The starting design was a 66-residue minibinder that laid two helices against a DUF1311 domain-containing protein from Photobacterium. All structures and binding changes described here were predicted computationally, not observed in experiments.

Target: MSKLLTNVTLATAFLVPVFFSYANAAEPAGNSIVVQSCVENQNLDEQGLIHCYQQAEMTAKDQVFNLSGQGEHYKTSINKRCQQLEVQLKSNTTLIKSEKAAKIAACYANGWSNARDEVLNEKY

Starting design: SLMDAMIKATIKILEGIIETLEKTLKELQKEHKKDPGDEEVQMQIAIVQSQLRTIKKQVRQLYRAL

Folding the sequences together gives this model.
Amino acid sequence: MSKLLTNVTLATAFLVPVFFSYANAAEPAGNSIVVQSCVENQNLDEQGLIHCYQQAEMTAKDQVFNLSGQGEHYKTSINKRCQQLEVQLKSNTTLIKSEKAAKIAACYANGWSNARDEVLNEKY
Amino acid sequence: SLMDAMIKATIKILEGIIETLEKTLKELQKEHKKDPGDEEVQMQIAIVQSQLRTIKKQVRQLYRAL
Repeated sequence: MSKLLTNVTLATAFLVPVFFSYANAAEPAGNSIVVQSCVENQNLDEQGLIHCYQQAEMTAKDQVFNLSGQGEHYKTSINKRCQQLEVQLKSNTTLIKSEKAAKIAACYANGWSNARDEVLNEKY
Repeated sequence: SLMDAMIKATIKILEGIIETLEKTLKELQKEHKKDPGDEEVQMQIAIVQSQLRTIKKQVRQLYRAL
């Protein structure tokens, strides 16, 4: 057996128990685990939900820029899509301003989380 | 946070292991081209590819946990 394979096998066995709790939160492809956790958090009021979405956006955006050279491309496409949603929401008469703000924040959080997942799948 | 720092440190370790495995895979693939019937080299390629898939999945999950 190659000495190189022996070392990697031992390292993998050591790390698996620590990371299994993170893997138990494994998500379907294309979904953001952080965005889902914002929605599922029963302790958040609407402003807390918006803040949670904004934190998810910021984290994923930073990861996209750090992991790839495609950050400006994703920024352009996400801004275009979420600004179209904002225009559509301006004519909506059934949602209050805070509900519209939450939907806009969700659009950016989902957009950057999906971009992050695409970059991760390409790089790793 | 302390958890984030631990996750980031683990990512760096796993990325180093990925780099080593990818170099090993390239060397095995060159050896395979020279002797395509060598079953030992074929088995080593399969093992390294399986290890790479597992470790890359762990890295992706760690980034998502940040």

The binder surrounded target Tyr124 with Glu15 and Ile18 from its first helix and Lys56, Val59, Arg60 and Tyr63 from its second. Nearby, its Arg64 formed salt bridges with target Glu27 and Asp117, while other contacts reached target Val8, Thr9, Phe19 and Tyr22. Below, residues belong to the binder unless marked as the target's.

The first variant put leucine in place of Ile47, phenylalanine in place of Leu62 and glycine in place of Tyr63. Ile47 had grazed target Leu5, Leu62 had met target Phe19, and Tyr63 had rested against target Leu67, Leu120 and Tyr124. Predicted binding was far weaker. No reliable pose emerged, perhaps because glycine removed the ring's packing and loosened the helix.

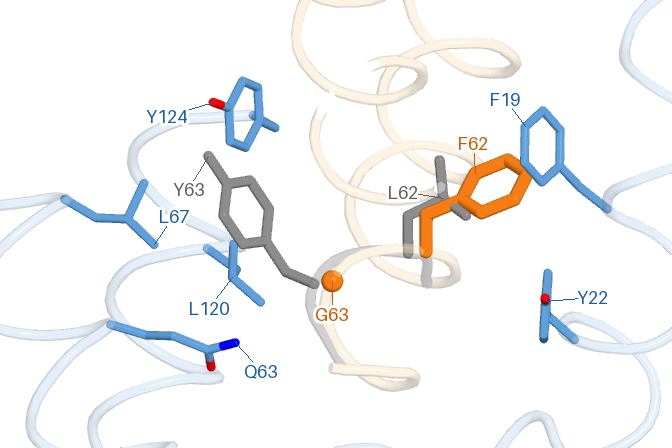
Gly63 and Phe62 overlaid on the earlier pose near target Phe19 and Leu120, with old side chains gray, new ones orange and target residues blue. The close-ups each come from a single predicted structure, whose polar contacts are dashed; only those that persist from model to model count as bonds in the text.

Next came methionine in place of Lys56, phenylalanine in place of Val59 and histidine in place of Arg64, altering two neighbors of target Tyr124 and the salt-bridging residue. This variant ranked far worse and could not be placed with confidence. Histidine is short and mostly neutral, so it probably could not sustain the salt bridges.

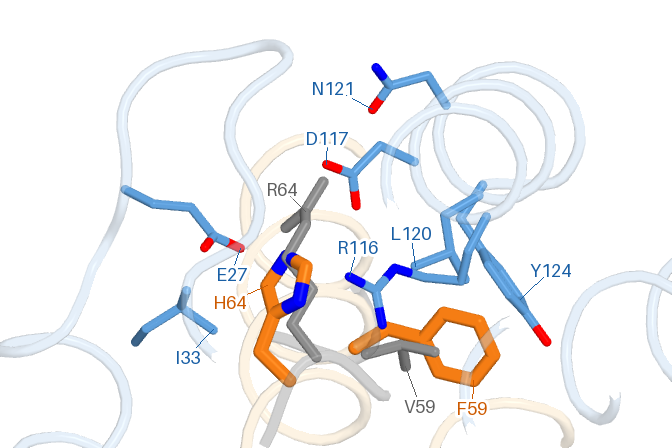
His64 and Phe59 overlaid on the earlier pose near target Glu27, Asp117 and Tyr124.

The third variant had leucine in place of Thr24, alanine in place of Lys26 and phenylalanine in place of Gln61. Thr24 and Gln61 had only brushed target Leu4 and Ala23, respectively, and Lys26 had no lasting partner. It was predicted to bind better and became the working design. Leu24 met target Leu5, Phe61 lay against target Tyr22 and Ile33, and Gln58 reached target Phe19. The added hydrophobic packing likely helped.

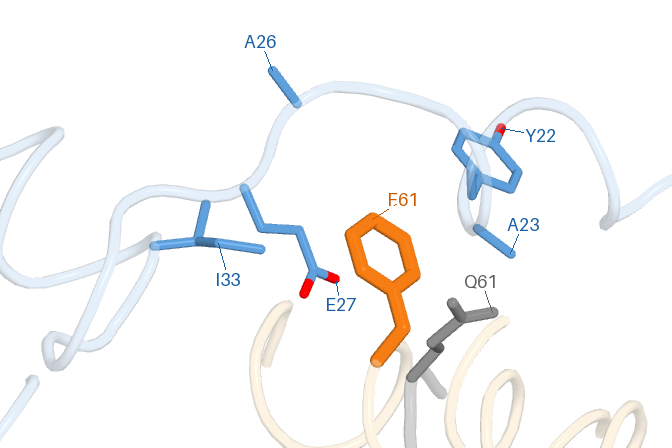
Phenylalanine in place of Gln61, beside target Tyr22, Ala23 and Ile33.

Phenylalanine in place of Glu31, proline in place of Lys56 and lysine in place of Leu66 followed. Glu31 had skimmed target Met1, Lys56 had flanked target Tyr124, and the terminal Leu66 had grazed target Val34, Thr59 and Gln63. The result ranked far worse, with no dependable pose. Proline, which lacks a backbone amide hydrogen, may have disrupted the second helix.

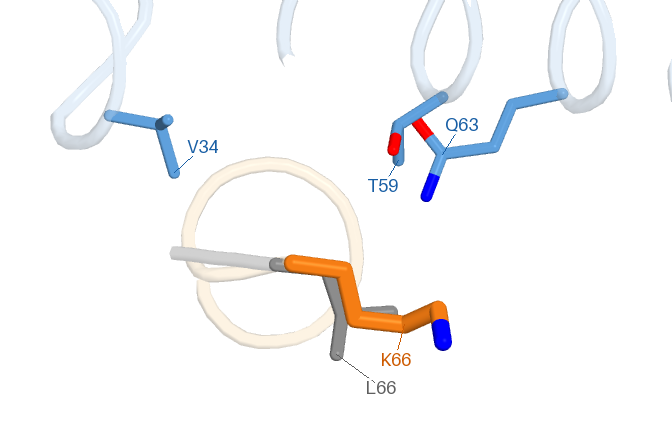
Lysine in place of Leu66, near target Val34, Thr59 and Gln63.

Another variant carried lysine in place of Leu14, methionine in place of Leu24 and phenylalanine in place of Leu62. These leucines had touched target Leu15 (faintly), Leu5 and Phe19, respectively. Predicted binding was weaker. In a shifted pose, Lys14 met target Phe19, Met24 target Asn7 and Val8, and Phe62 target Tyr22. Those gains apparently did not offset contacts lost by Thr10, Leu21 and Gln51.

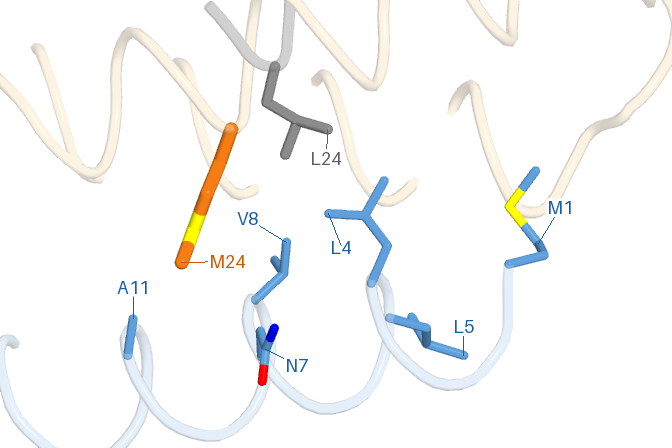
Methionine in place of Leu24, near target Leu5, Asn7 and Val8.

The sixth variant put aspartate in place of Glu15, aspartate in place of Leu28 and methionine in place of the loosely engaged Leu66. Glu15 had hydrogen-bonded to target Tyr124, and Leu28 had leaned on target Met1. It ranked better and became the working design. Asp15 kept the hydrogen bond, Met66 stayed peripheral, Asp28 had no steady partner, and Leu62 left target Phe19. The contacts did not explain the gain, though the shorter aspartate may give up less flexibility on bonding.

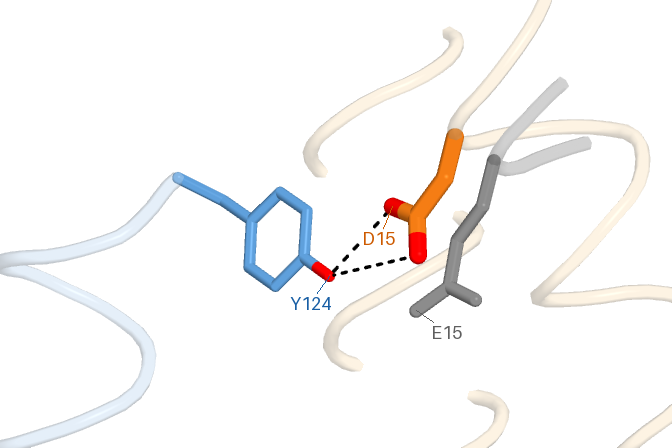
Aspartate in place of Glu15, beside target Tyr124.

Then came glutamate in place of Asp15, arginine in place of Lys57 and serine in place of Met66. Asp15 had bonded to target Tyr124, whereas Lys57 had merely brushed target Glu27, and Met66 the patch around target Gln63. Together they were predicted to diminish binding. Glu15 kept the bond and Ser66 gained one to target Gln63, but the pose moved. Tyr63 lost its backbone hydrogen bond to target Gln63 and its packing with target Tyr124, a plausible cost.

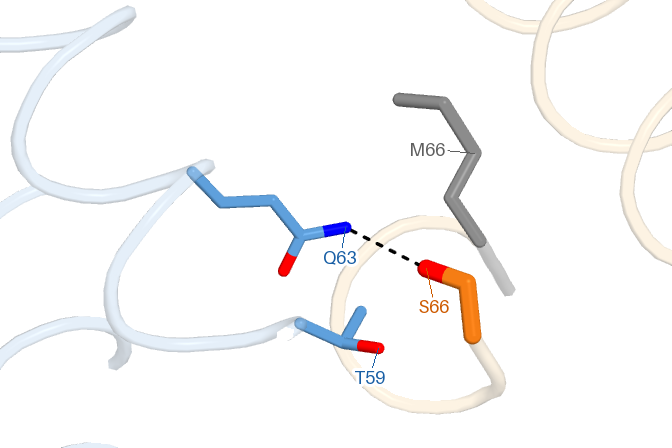
Serine in place of Met66, near target Thr59 and Gln63.

The second helix next received alanine in place of Val59, methionine in place of Leu62 and tyrosine in place of Ala65. Val59 had adjoined target Tyr124, Leu62 had been free, and Ala65 had skimmed target Ile33 and Val34. Predicted binding was much weaker. The binder shifted, with Ala59 still at target Tyr124 and Tyr65 against target Ile33. Shrinking one side chain while enlarging another may have tilted the helix.

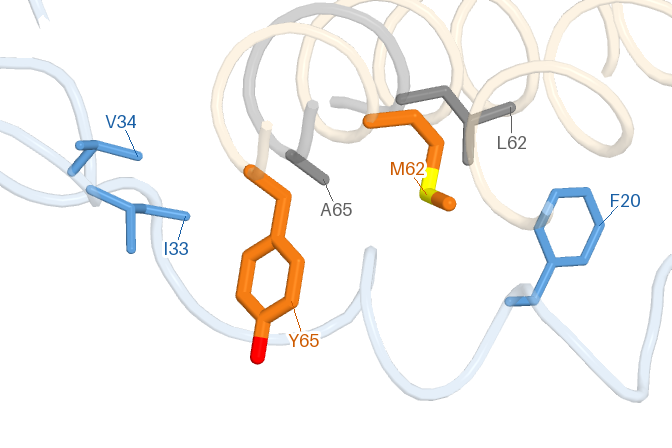
Tyrosine in place of Ala65 and methionine in place of Leu62, near target Phe20, Ile33 and Val34.

The ninth variant used tyrosine in place of each of Asp15, Phe61 and Arg64. Asp15 had held target Tyr124, Phe61 now rested on target Ala23 and Ile33, and Arg64 engaged target Glu27 and Arg116. It ranked far worse and yielded no trustworthy pose. Added bulk and the loss of arginine's charge were possible causes.

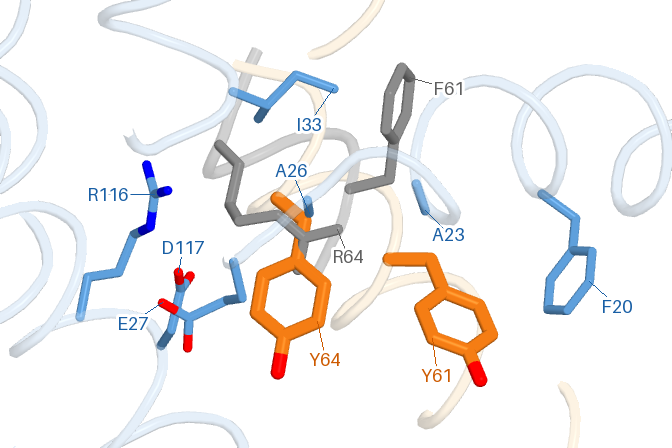
Tyrosine in place of Arg64 and Phe61, near target Ala23, Glu27, Ile33 and Arg116.

Valine in place of Leu14, glutamate in place of Gln44 and isoleucine in place of Tyr63 came together. Leu14 had been unengaged, Gln44 had grazed target Ser2, and Tyr63 had spanned target Gln63, Leu67, Leu120 and Tyr124. The variant was predicted to bind far worse. The pose shifted, and Ile63 kept the other contacts but missed target Leu67, suggesting that the site needed the ring's reach.

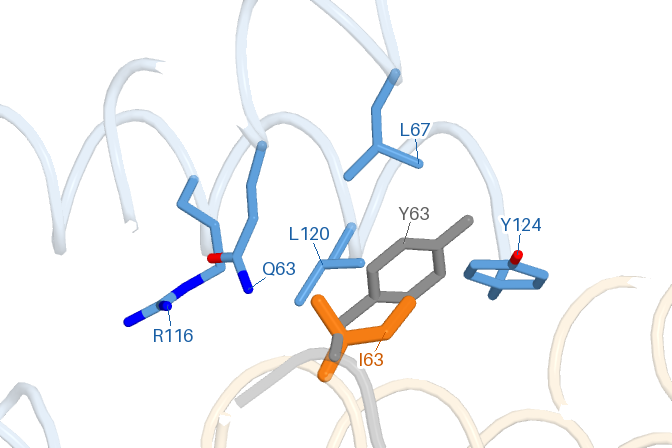
Isoleucine in place of Tyr63, among target Gln63, Leu67, Leu120 and Tyr124.

The first helix then took glutamate in place of Asp15, phenylalanine in place of Ile18 and valine in place of Leu21. The first two had bordered target Tyr124, while Leu21 by now lacked a stable contact. Predicted binding weakened sharply. Glu15 and Phe18 still touched target Tyr124 and Val21 reached target Val8, but Tyr63 lost target Tyr124, possibly crowded out by the new ring.

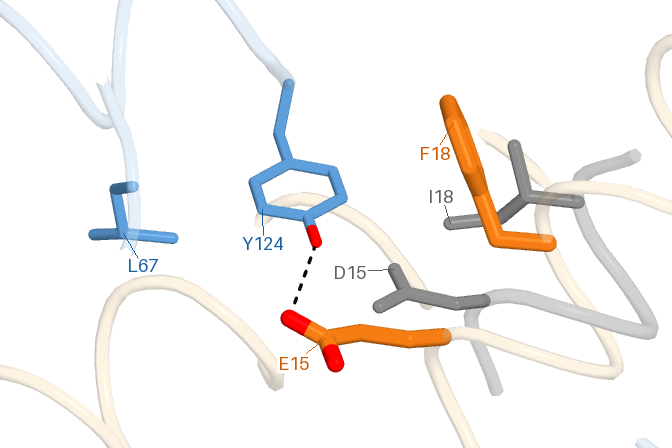
Glutamate in place of Asp15 and phenylalanine in place of Ile18, near target Leu67 and Tyr124.

The twelfth variant had glutamine in place of Leu14, glutamate in place of Gln44 and valine in place of Arg60. Only Arg60 had been firmly engaged, with target Leu120 and Tyr124. It ranked about the same and was not adopted. Val60 kept both contacts, implying that packing mattered more than charge there. Glu44 was tolerated here, which pointed further toward Ile63 as the tenth variant's liability.

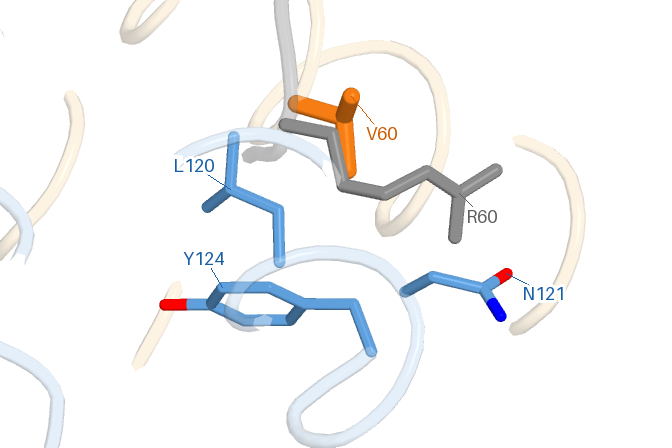
Valine in place of Arg60, beside target Leu120, Asn121 and Tyr124.

Next were valine in place of Ile18, valine in place of Arg64 and leucine in place of the peripheral Met66. Ile18 had pressed against target Tyr124, and Arg64 had paired with target Glu27. These mutations were predicted to diminish binding greatly. In a shifted pose, Val18 fell short of the target, Val64 kept only target Arg116, and Phe61 left target Ile33. Losing both packing and the salt bridge probably contributed.

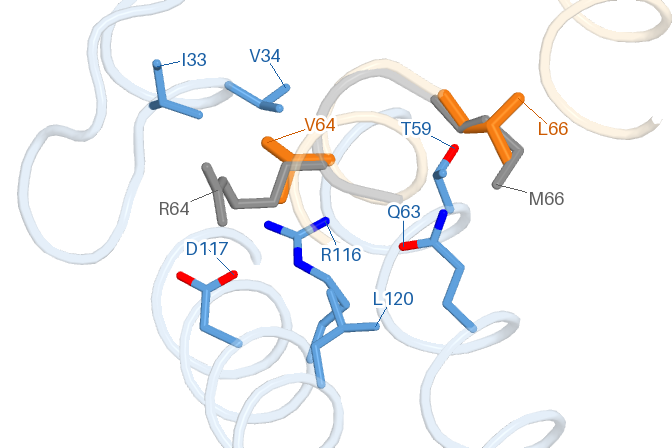
Valine in place of Arg64 and leucine in place of Met66, near target Thr59, Gln63 and Arg116.

Another variant combined phenylalanine in place of Ile7, lysine in place of Tyr63 and histidine in place of Arg64. Ile7 had no regular partner, Tyr63 had covered target Leu67 and Leu120, and Arg64 had bridged to target Glu27. It ranked far worse, and its placement was uncertain. Lysine's charge likely suited the leucine patch poorly, while histidine was again a doubtful substitute for arginine.

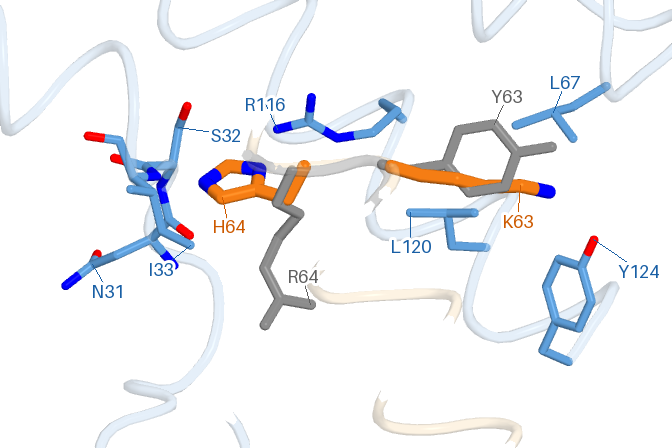
His64 and Lys63 overlaid on the earlier pose near target Leu67, Arg116 and Leu120.

Leucine in place of Ile18, threonine in place of Val41 and glutamine in place of Phe61 followed. Ile18 had touched target Tyr124, Val41 nothing consistently, and Phe61 target Ala23 and Ile33. Predicted binding was essentially unchanged, and the working design stayed. Leu18 preserved its contact, while Gln61 kept only target Ala23. The ring at 61 thus seemed dispensable here, a caution against crediting it alone for the third variant's gain.

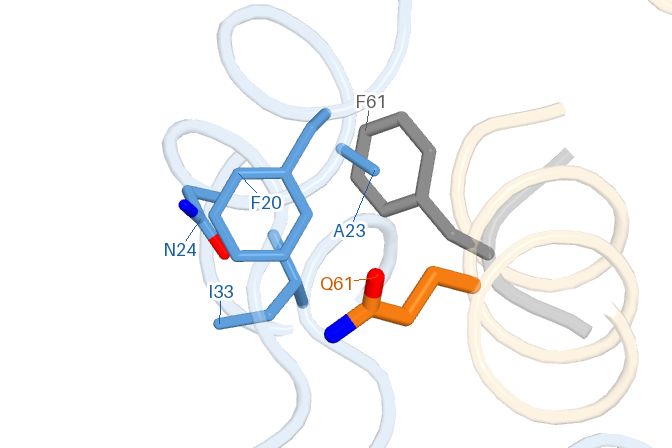
Glutamine in place of Phe61, near target Ala23 and Ile33.

The sixteenth variant put tryptophan in place of Gln44, alanine in place of Leu62 and glutamine in place of Arg64. Gln44 had brushed target Ser2, Leu62 had been free, and Arg64 had engaged target Glu27 and Arg116. It was predicted to bind worse. Trp44 found no partner, Ala62 met target Phe20, and Phe61 lost target Ile33. Gln64 hydrogen-bonded to target Asp117, probably an incomplete replacement for the salt bridge.

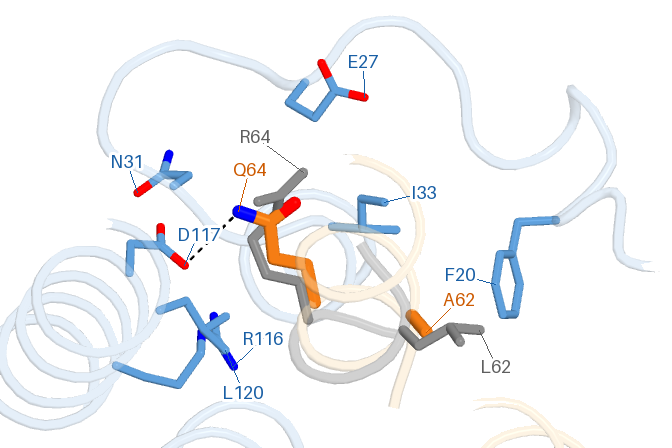
Glutamine in place of Arg64 and alanine in place of Leu62, near target Phe20, Glu27 and Asp117.

The best design overall was the sixth variant, which carried Asp15, Leu24, Ala26, Asp28, Phe61 and Met66. It ranked far better than the start, with a confidently predicted interface.

Final design: SLMDAMIKATIKILDGIIETLEKLLAEDQKEHKKDPGDEEVQMQIAIVQSQLRTIKKQVRFLYRAM

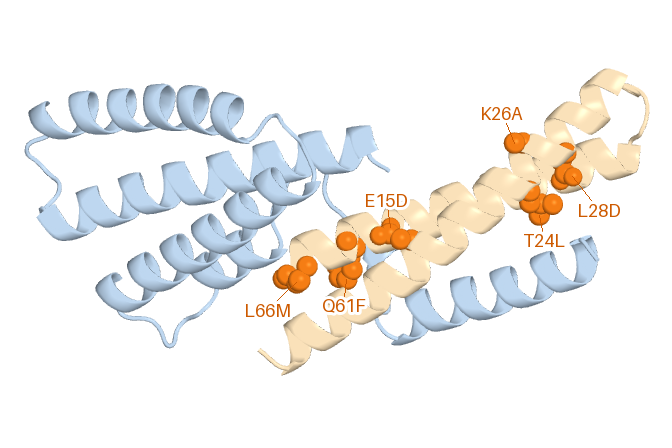
The final complex, with the target pale blue, the binder pale orange and side chains that differ from the start as orange spheres.

The predictions favored a binder that enclosed target Tyr124 with a short hydrogen-bonding aspartate at 15, isoleucine or leucine at 18, and packing from Lys56, Val59 and either arginine or valine at 60. They also favored tyrosine at 63, reaching target Leu67 and Leu120, and arginine at 64, pairing with target Glu27. Every variant that replaced either ranked worse, although mutations always came in groups, so individual roles remained inferences. Position 61 accepted phenylalanine or glutamine. The changes to avoid appeared to be glycine or proline in the second helix, loss of the ring at 63 or the charge at 64, and smaller or aromatic side chains at 18 and 59.